Engineer: A lone aspartate sits on a strand in a site otherwise built from helices and loops. The target is an ester cyclase from Mycobacteriaceae: MASTRAELEDLYRRYLNACNDHDIDRMSTFYSGAIRVNDSPMPPGAVAEQFAPIFAAFPDWRWEVRGLAIDGDLISLRFEVGGTHLGTFAGVPGTNRRVSIPEFTIYRVEDQLFADVWDLSDMTSLLAQISH

Our starting binder is a nanobody, numbered sequentially rather than by an antibody scheme: QVQLVESVGGLVQPGDSLRLSCAASGPSRYIGLRAWFRQVPGKEREFVSHIFFRNFTIYADSVEGRFTISRDSAKRTVYLQMNTLAPEDTAAYYCAAEIVDPDKYDPDSGEISWGQGTLVTVSS

Modelled complex:
Amino acid sequence: MASTRAELEDLYRRYLNACNDHDIDRMSTFYSGAIRVNDSPMPPGAVAEQFAPIFAAFPDWRWEVRGLAIDGDLISLRFEVGGTHLGTFAGVPGTNRRVSIPEFTIYRVEDQLFADVWDLSDMTSLLAQISH
Amino acid sequence: QVQLVESVGGLVQPGDSLRLSCAASGPSRYIGLRAWFRQVPGKEREFVSHIFFRNFTIYADSVEGRFTISRDSAKRTVYLQMNTLAPEDTAAYYCAAEIVDPDKYDPDSGEISWGQGTLVTVSS
């Protein structure tokens, strides 16, 4: 059953709220049991749990939407994401530095669940910003 | 406690390949960064590779292009594919995992758990 544009906008808004609340359990409810992340199958719980190190190290980590496009069953996002480096991340103790990086994500929606996620975030820049 | 169990290493010839695995077991906990380190006897343990968020990977300069880290999240296992092995790659290889609690801000979050190490020997 194909979703309307309004339904996809509502779905994404609810998902983004879960992300910005750092609610890993609620985020996981948006993923299909057959979800693929960057073309690799992954259990929905594992998809959500990947964010745990980021939320632990950056308690104010936030996705800020800079562009959104919907075409058919695809939701495309351009983000600015960032936070304050307060906890250990990738072996680097908190630096109190503010970080910001771009992130691009495309979701394919099936039955009101995310069935594919294609994501690219500038983790190299993130690590450089905390490694001075 | 989360426990890390490495595969058996081996004795190989220069130019050979070898694949190491590291399975995590124990109580359900959030595991962030997964990594490989190595140690030549008499030297400090050195970084080899790590993998974390959405399979983002980083490699030490000495292994980039030859080694590949990957993971199977359903099996809680990471792998190190080592290609074009050379005598300077001879070392004890250790896997490591960062254990985190995302529900609580803590500057000391990111506790590291280590495997026991496995020896890889490349003939000279």

Analyst: That aspartate is target D119, which forms a salt bridge with binder R54. Every structure and outcome here is computed, not measured. Each mutant is compared with the template, the best design so far.

Engineer: What does D106T+D108E+G110I do in CDR3?

Analyst: The modelled interface improves, making this the template. Glycine had no steady contact, whereas I110 lies against target A56, A57, G87 and T88. Position 106 stays peripheral and 108 unengaged. Covering those small residues with a hydrophobic side chain plausibly helps, though the edits aren't separated.

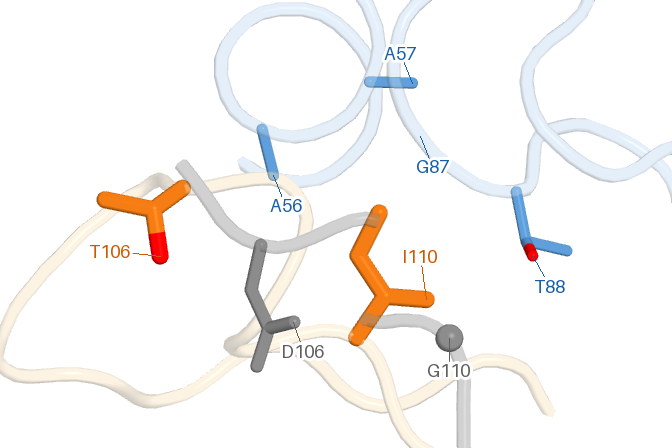
G110I and D106T near target A56, A57, G87 and T88, with old side chains gray, new ones orange and target residues blue. Each close-up shows one of several predicted models, with close polar atoms joined by dashes; the description keeps to bonds found in a majority of the models.

Engineer: And F53W+R54Q in CDR2?

Analyst: It is about level by the score, so the template stays. W53 keeps target F51, I54 and M123, trading Q50 for W63. Q54 loses the salt bridge but retains the backbone hydrogen bond to target Q50. The bridge may be dispensable, or tryptophan may compensate.

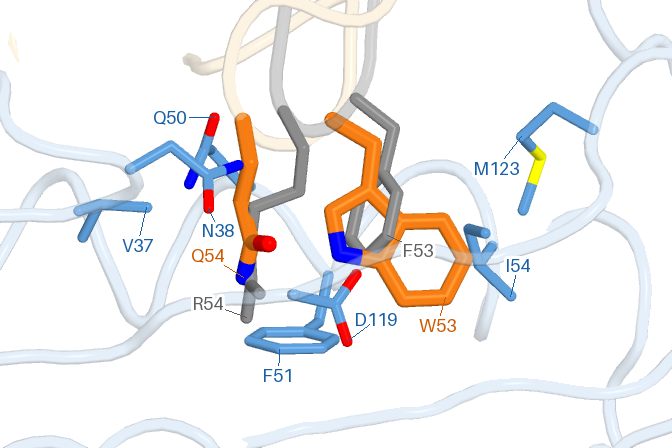
F53W and R54Q beside target Q50, F51, I54, D119 and M123.

Engineer: How about E98D+V100F+S109W in CDR3?

Analyst: It underperforms badly in silico, with no reliable placement on the target. In the template, E98 hydrogen-bonds to the backbone of target A90 and G91, V100 rests on target A52, P53 and A56, and S109 grazes A56. Aspartate may fall short, or the aromatics may crowd the helix.

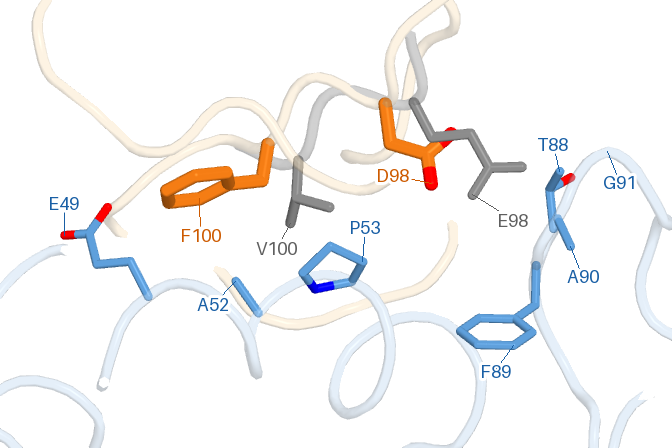
V100F and E98D with target A52, P53, A90 and G91.

Engineer: What about Y30W+L33F in CDR1?

Analyst: Predicted binding is essentially unchanged, and neither edit is kept. W30 gives up target I24 but gains Q50 and a hydrogen bond to the E49 backbone. F33 extends from target A90 to G91, while binder E98 loses its bonds there. Gains and losses may cancel.

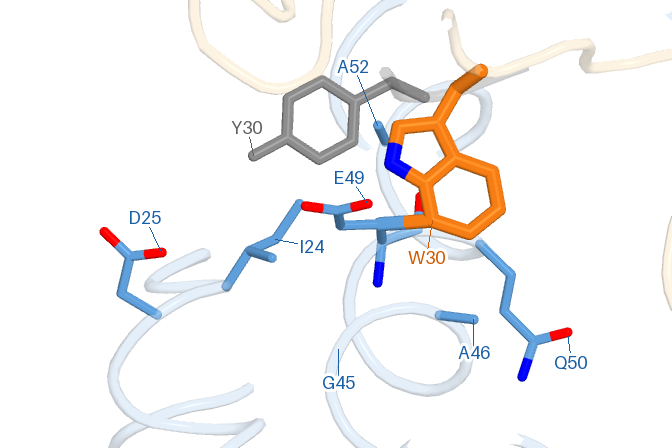
Y30W near target I24, E49, Q50 and A52.

Engineer: Y105P+T106Y, in CDR3?

Analyst: This mutant is expected to be a weaker binder. Proline abandons the tyrosine's contacts with target I24, A52, F55 and A56. Y106 reaches target L86 and G87, which binder P107 loses along with target P59, so the new ring may displace a useful neighbour.

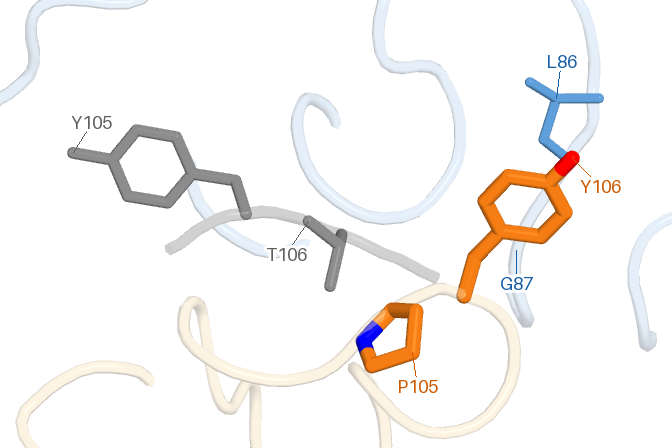
Y105P and T106Y by target L86 and G87, with the old binder laid onto the new pose.

Engineer: And V100M+I110L, in the same loop?

Analyst: It is far inferior by the score, and the binding arrangement becomes uncertain. The template's V100 and I110 flank target A56, both branching close to the backbone. Their replacements are also hydrophobic, so shape probably matters at one or both positions.

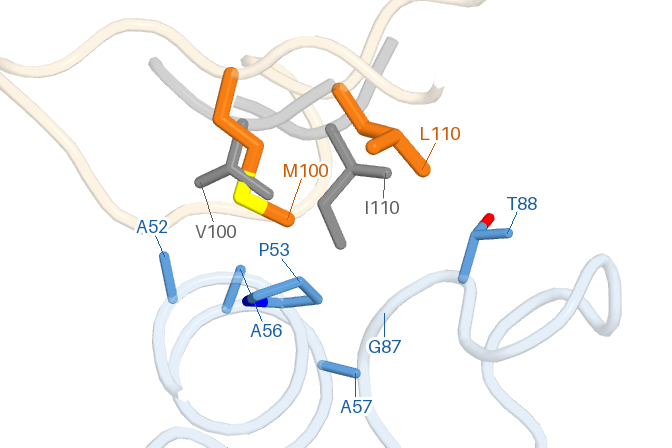
V100M and I110L around target P53, A56, A57 and T88.

Engineer: What of G32V+E98N, across CDR1 and CDR3?

Analyst: The modelled interface deteriorates sharply. V32 presses on target Q50 and P53, where glycine only brushed P53. N98, shorter and neutral, loses the hydrogen bonds to target A90 and G91. Those also vanish with Y30W+L33F at no net cost, so crowding by valine may contribute.

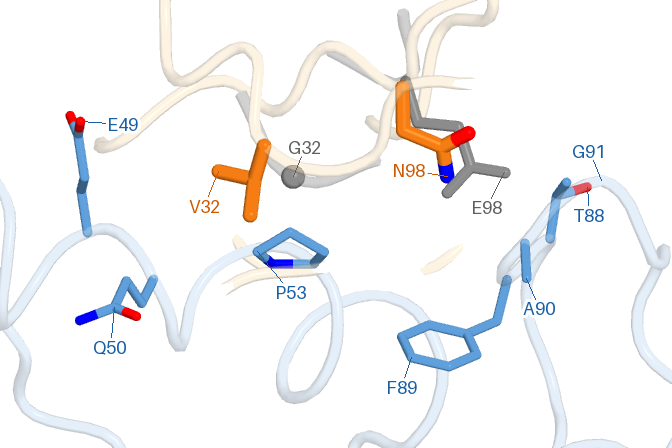
E98N and G32V near target Q50, P53, A90 and G91.

Engineer: R29F+V100T, in those same loops?

Analyst: It outperforms the template in silico and replaces it. Position 29 has no steady contact either way, and T100, though shaped like valine, touches target A52, P53 and A56 more lightly. Binder Y105 gains a hydrogen bond to the target H22 backbone, but the edited residues' contacts don't explain the gain.

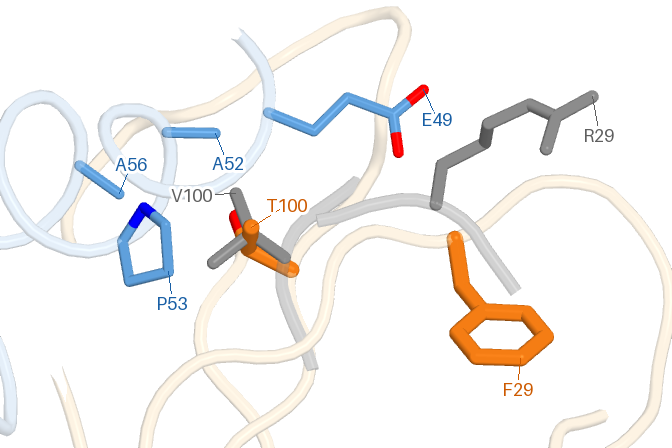
V100T and R29F, with target A52, P53 and A56.

Engineer: How does Y30R+T106Q fare, again in CDR1 and CDR3?

Analyst: It is predicted to bind much more weakly. R30 keeps the tyrosine's contacts with target E49 and A52 and adds a salt bridge to E49, while position 106 stays marginal. Binder F52, however, loses target F89 and M123, suggesting a shift that the new charge pair cannot offset.

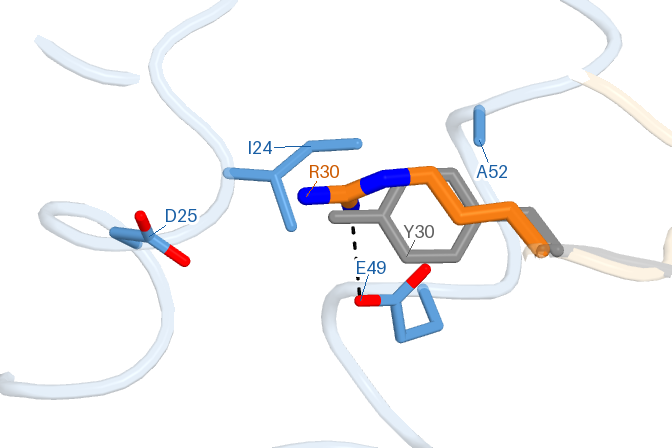
Y30R beside target E49 and A52.

Engineer: And R54E+I110G, in CDR2 and CDR3?

Analyst: This one is far inferior by the score, with no dependable pose. Glutamate puts a negative charge where arginine paired with target D119, and glycine removes the cover over target A56 and A57. The starting design docks with G110, so repulsion is a likely contributor.

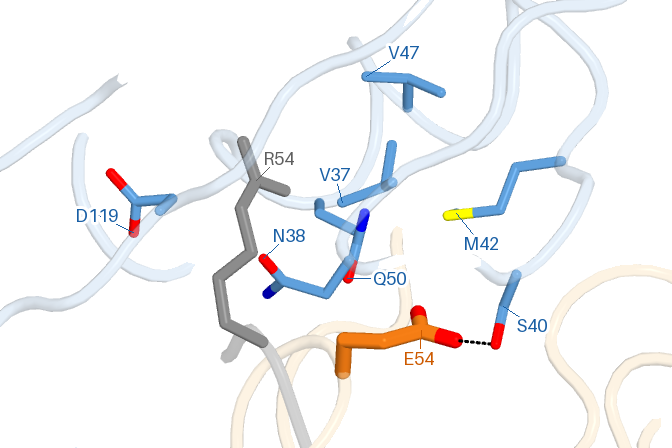
R54E near target V37, Q50 and D119.

Engineer: What about L33A+Y105P, in CDR1 and CDR3?

Analyst: It is expected to be a stronger binder and becomes the template. A33 only skims target A90, where leucine packed. P105 keeps target A56 but loses I24, F55 and the bond to H22. Contacts don't explain the improvement, though it suggests this proline wasn't solely responsible for the Y105P+T106Y setback.

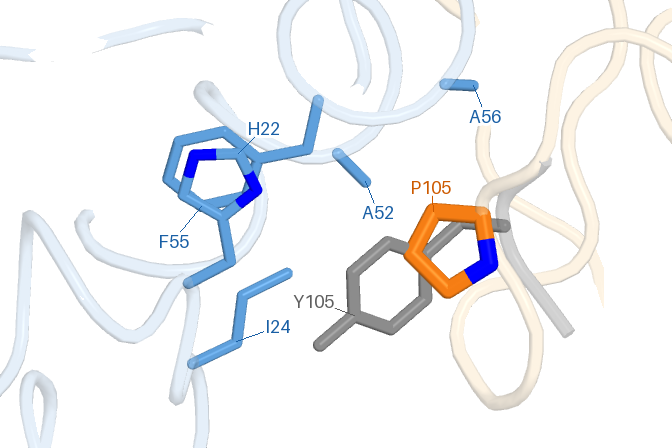
Y105P near target H22, I24, F55 and A56.

Engineer: F52L+T100V, in CDR2 and CDR3?

Analyst: The modelled interface improves, and both edits carry forward. L52 retains target A90 and L127 while releasing F89 and M123. The restored V100 sits more firmly on target P53 and A56, a nonpolar surface that plausibly suits it, though either edit could be responsible.

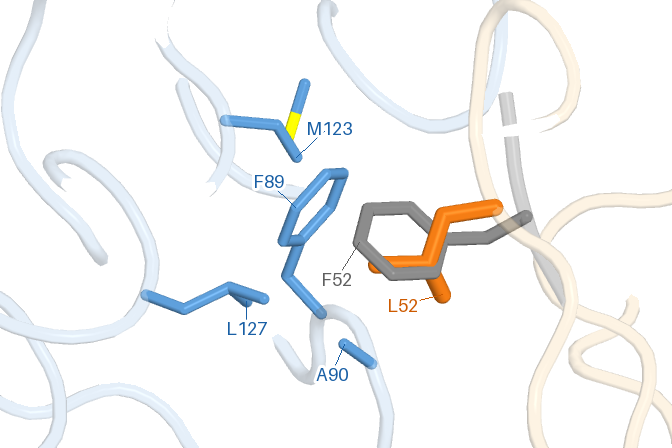
F52L among target F89, A90, M123 and L127.

Engineer: And L52Y+P107V, in those loops again?

Analyst: Binding is predicted to be far weaker. Y52 touches target A90 and L127 as leucine did, while V107 keeps target L86 but loses P59. Binder F53 also leaves target M123. A hydroxyl may suit that nonpolar patch poorly, or CDR3 may need proline's rigidity.

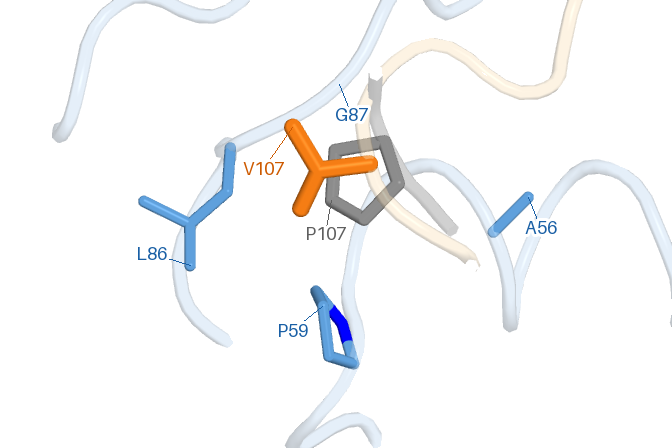
P107V beside target P59 and L86.

Engineer: What happens with A33W+P105Y, in CDR1 and CDR3?

Analyst: It underperforms in silico. Where the small residues made glancing contact, W33 lies on target A90 and G91, and Y105 on target I24, A52, F55 and A56. As with L33A+Y105P, the smaller pair wins, so more contact need not mean a better fit.

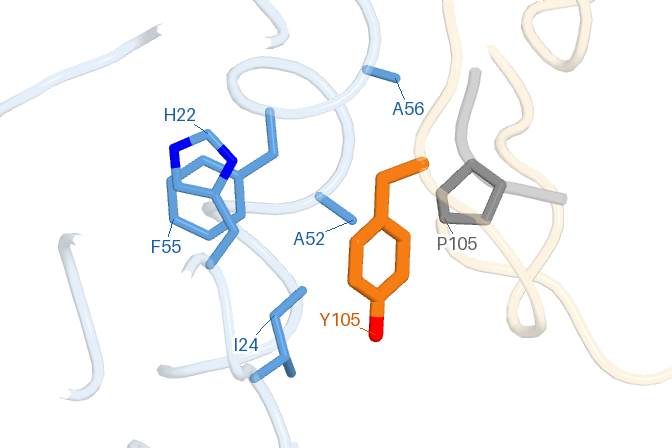
P105Y near target I24, A52, F55 and A56.

Engineer: R54Y+I110L, in CDR2 and CDR3?

Analyst: The modelled interface deteriorates markedly. Y54 touches target V37, F51 and D119 without a salt bridge, and binder F53 loses F51. L110 keeps target A56 and T88 but drops A57 and G87. Both mutants containing I110L fare badly, hinting that isoleucine's shape matters.

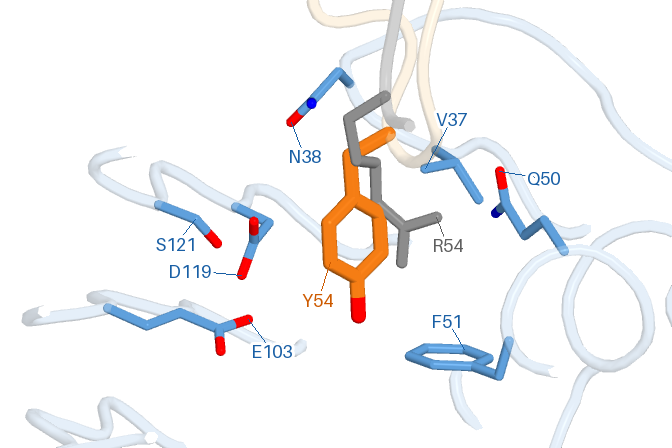
R54Y beside target V37, Q50, F51 and D119.

Engineer: And F53M+I112F, also in CDR2 and CDR3?

Analyst: It is inferior by the score. M53 holds target Q50 and I54 but loses F51 and M123, and F112 loses isoleucine's light touch on target T88. An aromatic ring at 53 probably fills that hydrophobic patch better.

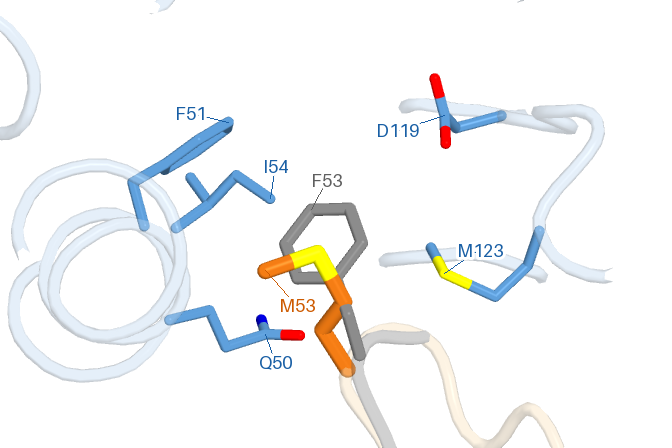
F53M among target Q50, F51, I54 and M123.

Engineer: What about I58Q+K104N, in the same pair of loops?

Analyst: This mutant is predicted to bind more tightly and becomes the template. Q58 eases off target L127, and position 104 has no steady contact before or after. Binder L52 gains target M123 and binder I112 settles onto target T88, so the benefit may be indirect.

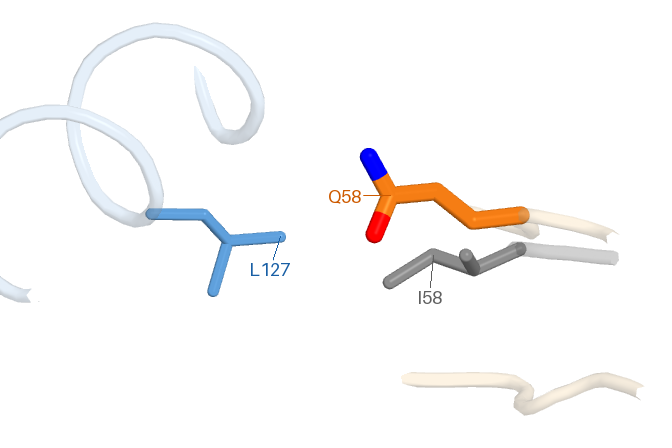
I58Q beside target L127.

Engineer: Which design is best overall?

Analyst: That last template, far superior to the start by the score and with a confidently predicted interface. It carries R29F+L33A+F52L+I58Q+K104N+Y105P+D106T+D108E+G110I: QVQLVESVGGLVQPGDSLRLSCAASGPSFYIGARAWFRQVPGKEREFVSHILFRNFTQYADSVEGRFTISRDSAKRTVYLQMNTLAPEDTAAYYCAAEIVDPDNPTPESIEISWGQGTLVTVSS

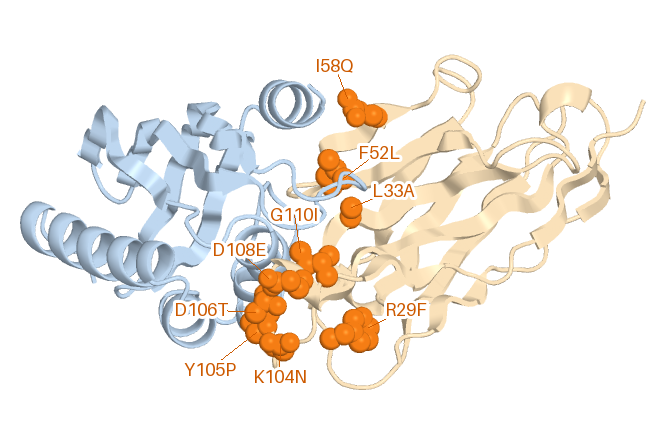
The final complex, with the target pale blue, the binder pale orange and side chains differing from the start as orange spheres.

Engineer: So what does this target want from a binder?

Analyst: The predictions favor closely fitted hydrophobic side chains with a few polar anchors. In CDR2, that means an aromatic at 53 against target F51, I54 and M123, with L52 and F56 over target M123 and L127. R54 pairs with target D119, although glutamine is tolerated alongside W53. In CDR1, an aromatic at 30 covers target E49 and A52.

In CDR3, they favor valine or threonine at 100 by target P53, isoleucine at 110 over target A56 and A57, proline at 107 against target P59 and L86, and E98 reaching the backbone of target A90 and G91.

They disfavor an acid facing target D119, longer residues at 100, leucine at 110, shortening E98, and bulk at 33 and 105 together. Because every mutant combines edits, each single-position preference remains an inference.